A minibinder for a Burkholderiaceae M48 peptidase domain protein

The starting design is a 72-residue minibinder with three helices, modelled against a peptidase M48 domain-containing protein from Burkholderiaceae.

Target sequence: MKRYVARCTPWGTIQTGAFFTRLTDEEKSAVLAHEQGHLRNGDPLRRLWWVLSLQILFRPTWVFEQCRRQEFAADAHAVALGHGVGLRRFLLRFPQTSSPIYPNARQRLEALDG

Starting design: DPDPADLTSDEQMAAILELILEIRRNGPSPRTIAELIRYGIHVIVFPPPGEEPPPNAEEVQRRFAEAYRAIQ

All structures and outcomes here are computed predictions, plausible but untested by experiment.

The binder sits on a largely nonpolar surface. From its first helix, Met13 and Leu17 meet target Phe64, while Ile20 and Ile23 meet target Leu57. Its second helix lays Ile33, Leu36, Ile37, Ile44 and Val45 along the target stretch from Arg47 to Leu57. The following loop reaches toward the target's N-terminal residues, and the third helix rests against target Pro60, Phe64 and Pro100. Both chains happen to have a Phe64.

Each candidate makes a change to the working design, the best design so far, and is compared with it.

1. Problem: Binder Phe64, in the third helix, rests against target Pro100. What does adding a hydroxyl with F64Y do? Solution: The change is predicted to be tolerated, without gain, so phenylalanine stays. Tyrosine touches target Ser99 and Pro100 and hydrogen-bonds to the Ser98 backbone. Binder Met13 loses contact with target Phe64, which may offset the new bond.

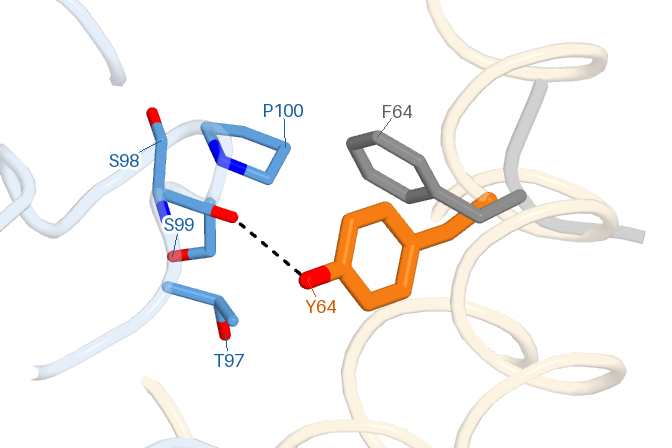
F64Y beside target Ser98, Ser99 and Pro100, with the old side chain in gray, the new one in orange and target residues in blue. Throughout, dashed lines are the polar contacts of just the one model drawn; the text goes by what most predictions agree on, which may be fewer bonds.

2. Problem: Binder Pro49, in the loop, only grazes target Arg3 through Ala6, Gln96 and Tyr102. How does P49T fare? Solution: This candidate is predicted to bind more tightly and becomes the working design. Thr49 forms backbone-to-backbone hydrogen bonds with target Val5 and Ala6, hydrogen-bonds to Glu35 and touches Phe90. Binder Glu51 and Glu52 also gain contacts with target Tyr4 and Arg3, respectively. Proline lacks a backbone NH and restricts the chain, so replacing it probably lets the loop pair with the start of the target's strand.

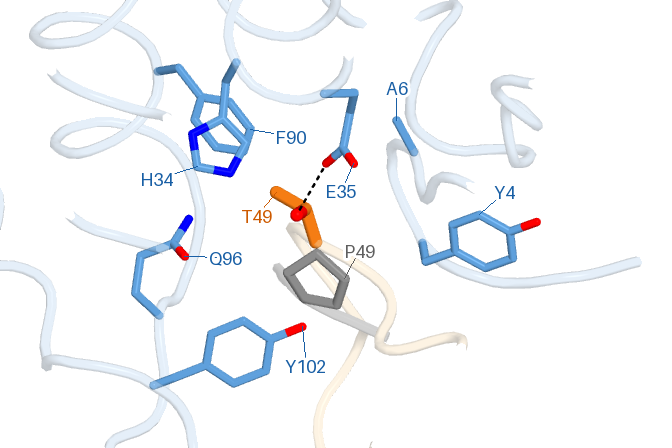
P49T with target Tyr4, Ala6, Glu35 and Phe90.

3. Problem: Binder Asp10, in the first helix, now sits just within reach of target Thr97 and Ser99. Does D10Y matter? Solution: The candidate ranks about level, and aspartate is kept. Tyrosine lies against target Thr97 and hydrogen-bonds to its backbone, but these contacts apparently add little.

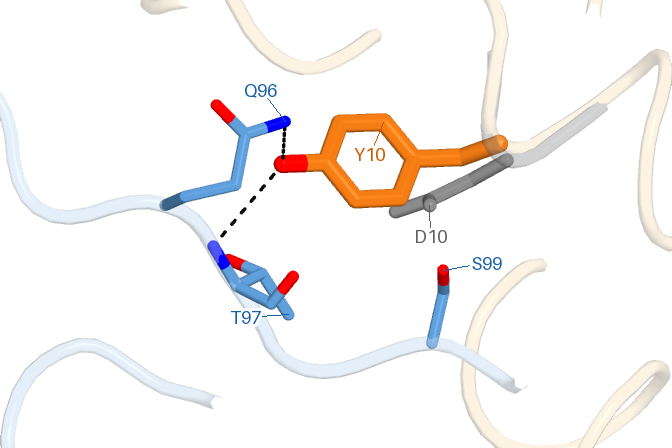
D10Y near target Gln96, Thr97 and Ser99.

4. Problem: Binder Ile44, in the second helix, contacts target Arg47 and Val51 and has a backbone hydrogen bond to Arg47. What follows from I44Q? Solution: The change is predicted to be damaging and is dropped. Glutamine still touches both residues and reaches target Cys67, but the hydrogen bond disappears and the binder loop's contacts shift. A polar amide probably suits these largely nonpolar surroundings less well than isoleucine.

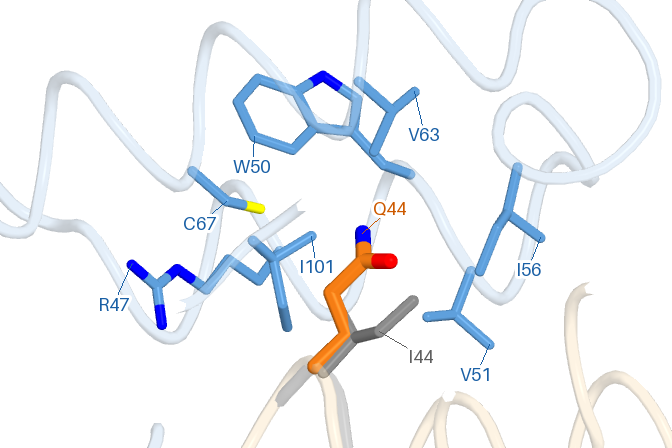
I44Q among target Arg47, Val51, Ile56 and Cys67.

5. Problem: Binder Ile41, on the same helix, skims target Leu48 and Val51. What is the effect of I41Y? Solution: It is predicted to be harmless but brings no advantage, so Ile41 remains. The ring settles against target Leu48, suggesting that there is room for a larger residue but little reward for it.

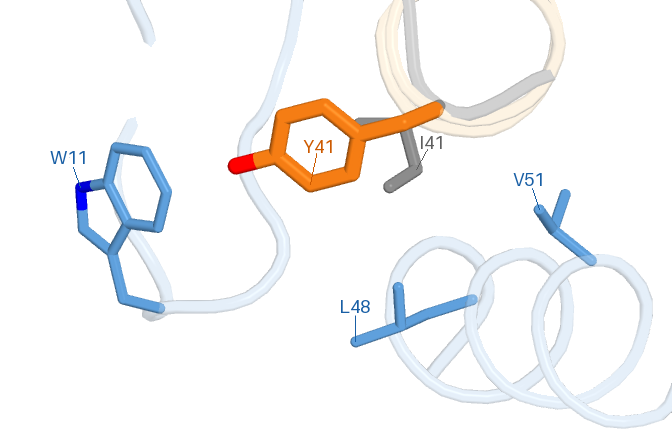
I41Y beside target Trp11, Leu48 and Val51.

6. Problem: Binder Leu36, also in the second helix, nestles against target Ile56 and Leu57. How does L36K compare? Solution: The candidate is predicted to bind far more weakly and is set aside. Lysine keeps both neighbours and hydrogen-bonds to the target Val51 backbone, and the binder loop gains some contacts. However, binder Ile20, Ile33 and Ile37 lose their contacts with target Leu57, Leu54 and Val51, respectively. A charge is costly to bury and probably unsettles this whole hydrophobic patch.

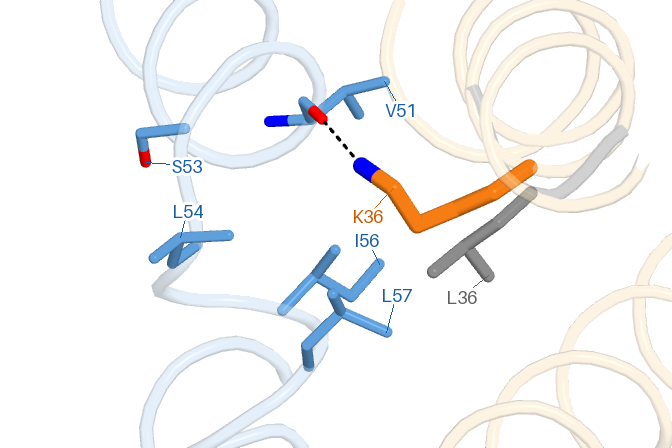
L36K with target Val51, Leu54, Ile56 and Leu57.

7. Problem: Binder Thr49 pairs with the backbone of target Val5 and Ala6, hydrogen-bonds to Glu35 and touches Phe90. What happens with T49A? Solution: The ranking is essentially unchanged, and threonine stays. Of those contacts, alanine retains only the backbone pairing with target Val5. This suggests that the earlier gain owes more to the backbone than to threonine's hydroxyl.

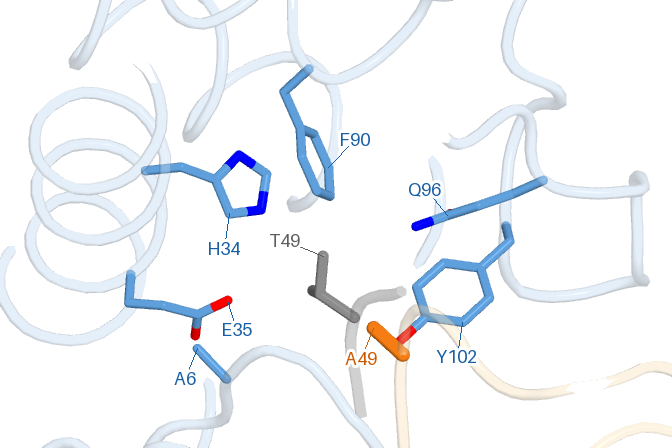
T49A near target Ala6, Glu35 and Phe90.

8. Problem: Binder Ile20, in the first helix, leans on target Leu57 and Pro60. Where does I20A rank? Solution: It ranks lower, so isoleucine is retained. Alanine scarcely reaches target Ile56 and Leu57, and its methyl group is probably too short to cover this nonpolar surface.

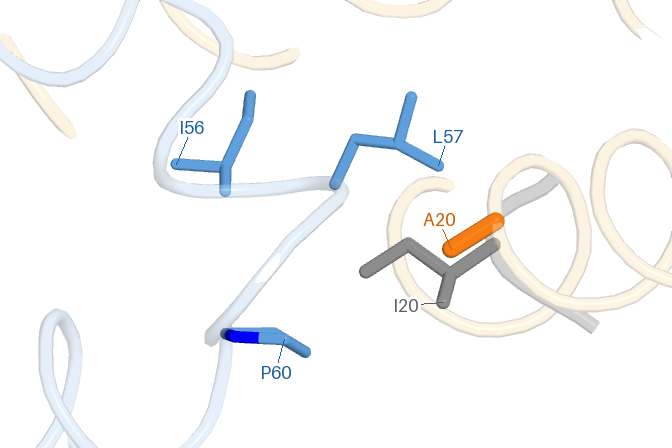
I20A facing target Ile56, Leu57 and Pro60.

9. Problem: Binder Glu52, in the loop, touches target Phe19 and holds Arg3 through a salt bridge and backbone pairing. What does shortening it with E52D do? Solution: The change is predicted to be tolerated, with no benefit, and is not carried forward. Aspartate preserves those interactions, so either acid seems long enough. Binder Thr49 loses its hydrogen bond to target Glu35 at no evident cost.

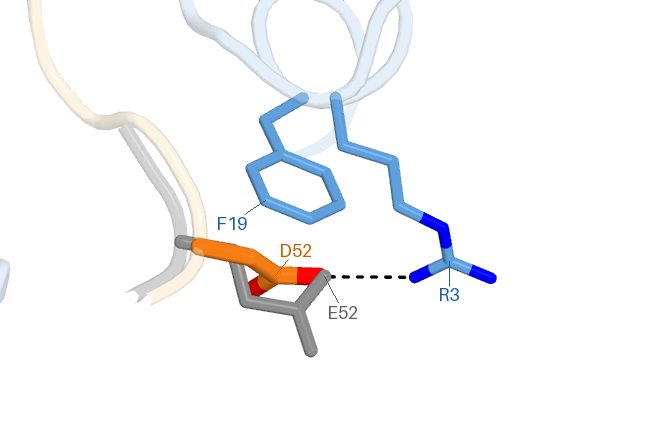
E52D beside target Arg3 and Phe19.

10. Problem: Binder Phe64 lies against target Ser99 and Pro100 in the working design. What comes of F64M? Solution: The change is predicted to be advantageous and joins P49T in the working design. Methionine touches target Ser99, and the bond from binder Thr49 to target Glu35 drops out. The contacts do not explain the gain, though a flexible side chain may fit beside this target loop more easily than a ring.

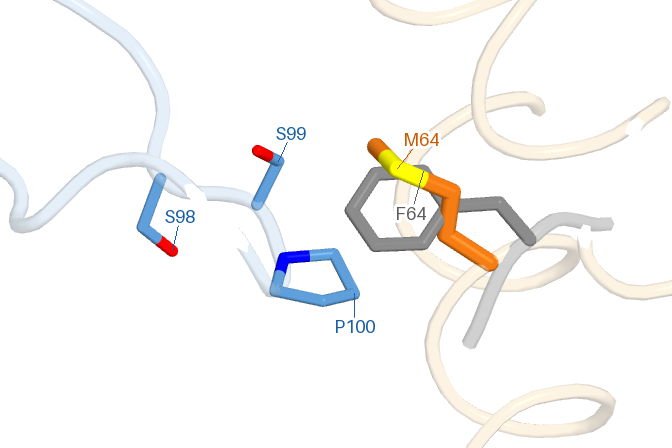
F64M next to target Ser98, Ser99 and Pro100.

11. Problem: Binder Tyr68, in the third helix, meets target Phe64 and Pro100. How does Y68M fare? Solution: This candidate ranks alongside the working design, which keeps tyrosine. Methionine reaches the same partners, so nonpolar bulk appears to be enough here, with or without a ring.

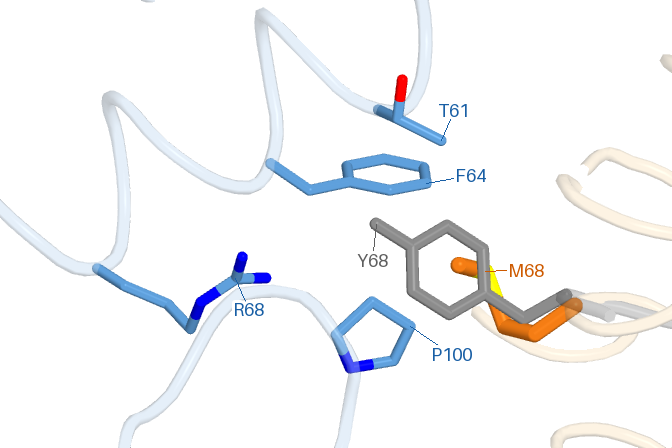
Y68M with target Thr61, Phe64, Arg68 and Pro100.

12. Problem: Binder Gln61, also in the third helix, hydrogen-bonds to the backbone of target Ser98. What does Q61T do? Solution: It is predicted to be harmless, though no improvement, and glutamine stays. Threonine makes no lasting contact with the target, while binder Thr49 regains its bond to target Glu35. The bond to target Ser98 seems dispensable.

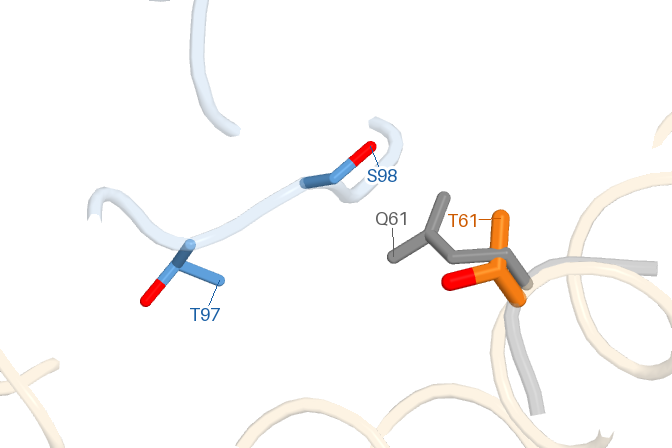
Q61T near target Thr97 and Ser98.

13. Problem: Binder Val43, in the second helix, has only glancing contact with target Ile101. What is the effect of V43A? Solution: The change is predicted to be helpful and enters the working design. Alanine also hardly meets target Ile101, but binder Pro47 now rests on that residue, and binder Gln61 settles against target Ser98. The benefit may be indirect, with a smaller side chain letting other parts of the binder sit closer.

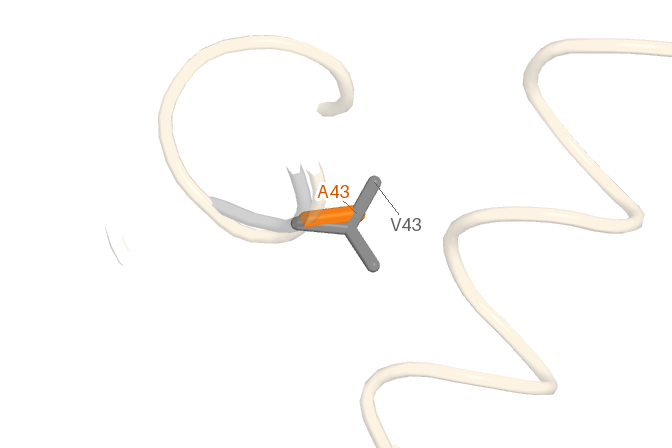
V43A, with no target residue near enough to be drawn.

14. Problem: Binder Phe46, in the loop, contacts target Arg7, Pro10 and Trp11. How does F46R compare? Solution: Predicted binding is about the same, so phenylalanine remains. Arginine lies along target Arg7, Thr9 and Pro10, despite bringing a positive charge near that of Arg7. Its long hydrocarbon stem may stand in for the ring while water screens the charges.

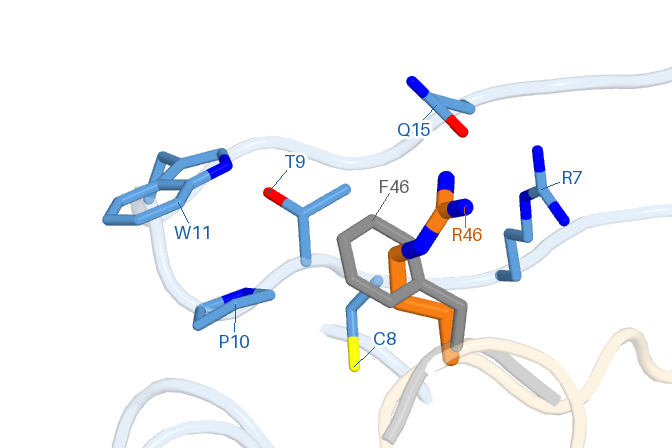
F46R among target Arg7, Thr9, Pro10 and Trp11.

15. Problem: Binder Thr49 now touches target Ala6 and still pairs with the backbone of Val5 and Ala6. What follows from T49I? Solution: The candidate ranks about equal, and the working design keeps threonine. Isoleucine maintains those interactions and adds contacts with target Val31 and Phe90. With alanine and isoleucine each matching threonine, backbone pairing is again the likely contribution of this position.

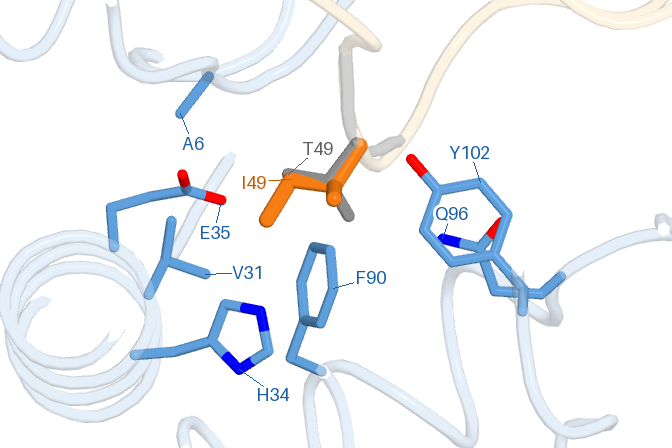
T49I with target Ala6, Val31, Glu35 and Phe90.

16. Problem: Binder Leu36 sits against target Ile56 and Leu57. What happens with L36R? Solution: The change is predicted to be harmful, and leucine stays. Arginine touches target Ile56 but loses Leu57, and binder Ile33 parts from target Leu54. As with lysine, the likely cause is a long, charged side chain in a hydrophobic patch.

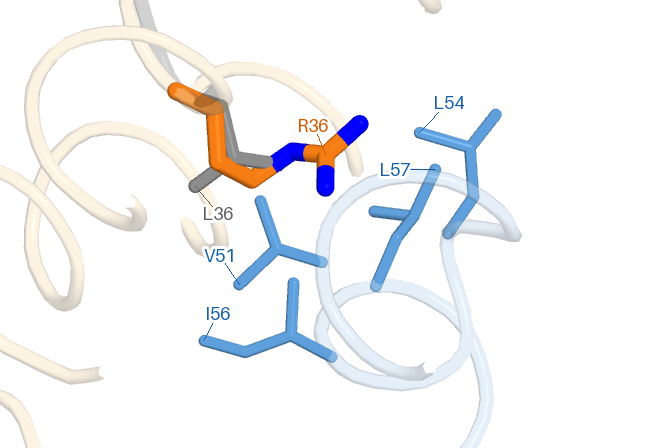
L36R beside target Val51, Leu54, Ile56 and Leu57.

17. Problem: Binder Met64 now contacts target Ser99 and Pro100. Where does M64Y rank? Solution: It ranks lower, so methionine is kept. Tyrosine touches the same residues and hydrogen-bonds to the target Ser98 backbone, while binder Gln61 loses its hold on Ser98. That loss is a doubtful explanation, since Q61T is tolerated. Tyrosine and phenylalanine both trail methionine, which suggests that a rigid ring fits less well here.

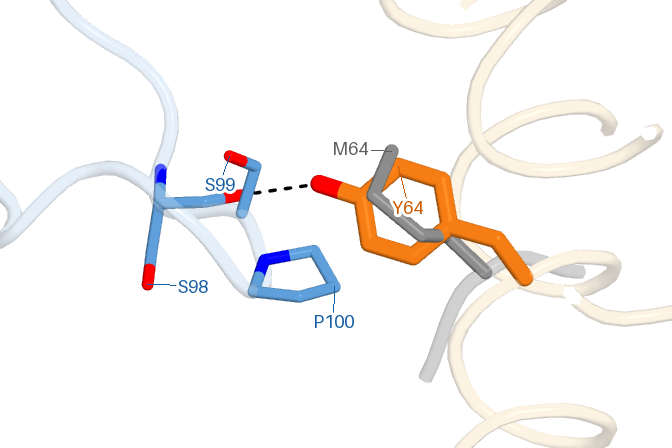
M64Y next to target Ser98, Ser99 and Pro100.

The best design overall is V43A/P49T/F64M. It ranks far higher than the starting design, and its interface is predicted with confidence.

Final design: DPDPADLTSDEQMAAILELILEIRRNGPSPRTIAELIRYGIHAIVFPPTGEEPPPNAEEVQRRMAEAYRAIQ

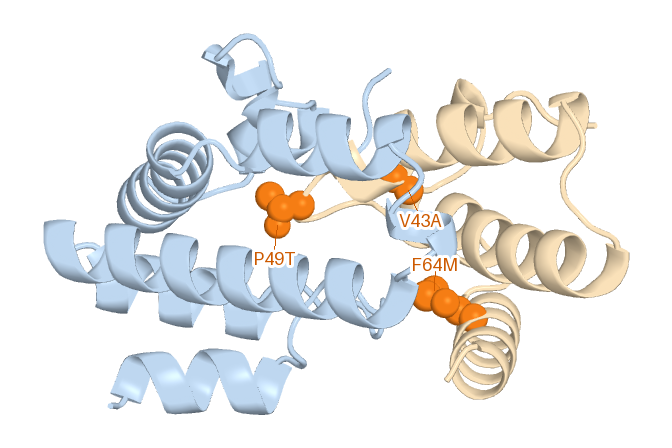
The final complex, with the target in pale blue, the binder in pale orange and the side chains of V43A/P49T/F64M as orange spheres.

The predictions favor a binder that covers the target's hydrophobic patch around Val51, Leu54, Ile56 and Leu57 with sizeable aliphatic side chains. Binder Ile20, Leu36 and Ile44 appear to carry this part of the interface. In the loop, the predictions favor a residue at binder position 49 whose backbone can pair with the target around Val5 and Ala6: threonine, alanine and isoleucine all serve. Either acidic residue at binder position 52 keeps the salt bridge to target Arg3.

Near the target loop from Ser98 to Ile101, the predictions favor less bulk at certain binder positions, with methionine at 64 and alanine at 43, while position 68 accepts tyrosine or methionine. The changes tried at binder positions 10, 41, 46 and 61 make little difference.

The choices to avoid in the binder are a positive charge at 36, a polar amide at 44, a very short side chain at 20, proline at 49 and an aromatic ring at 64. An added hydrogen bond or contact does not by itself promise tighter predicted binding, especially when it comes at the expense of the hydrophobic patch.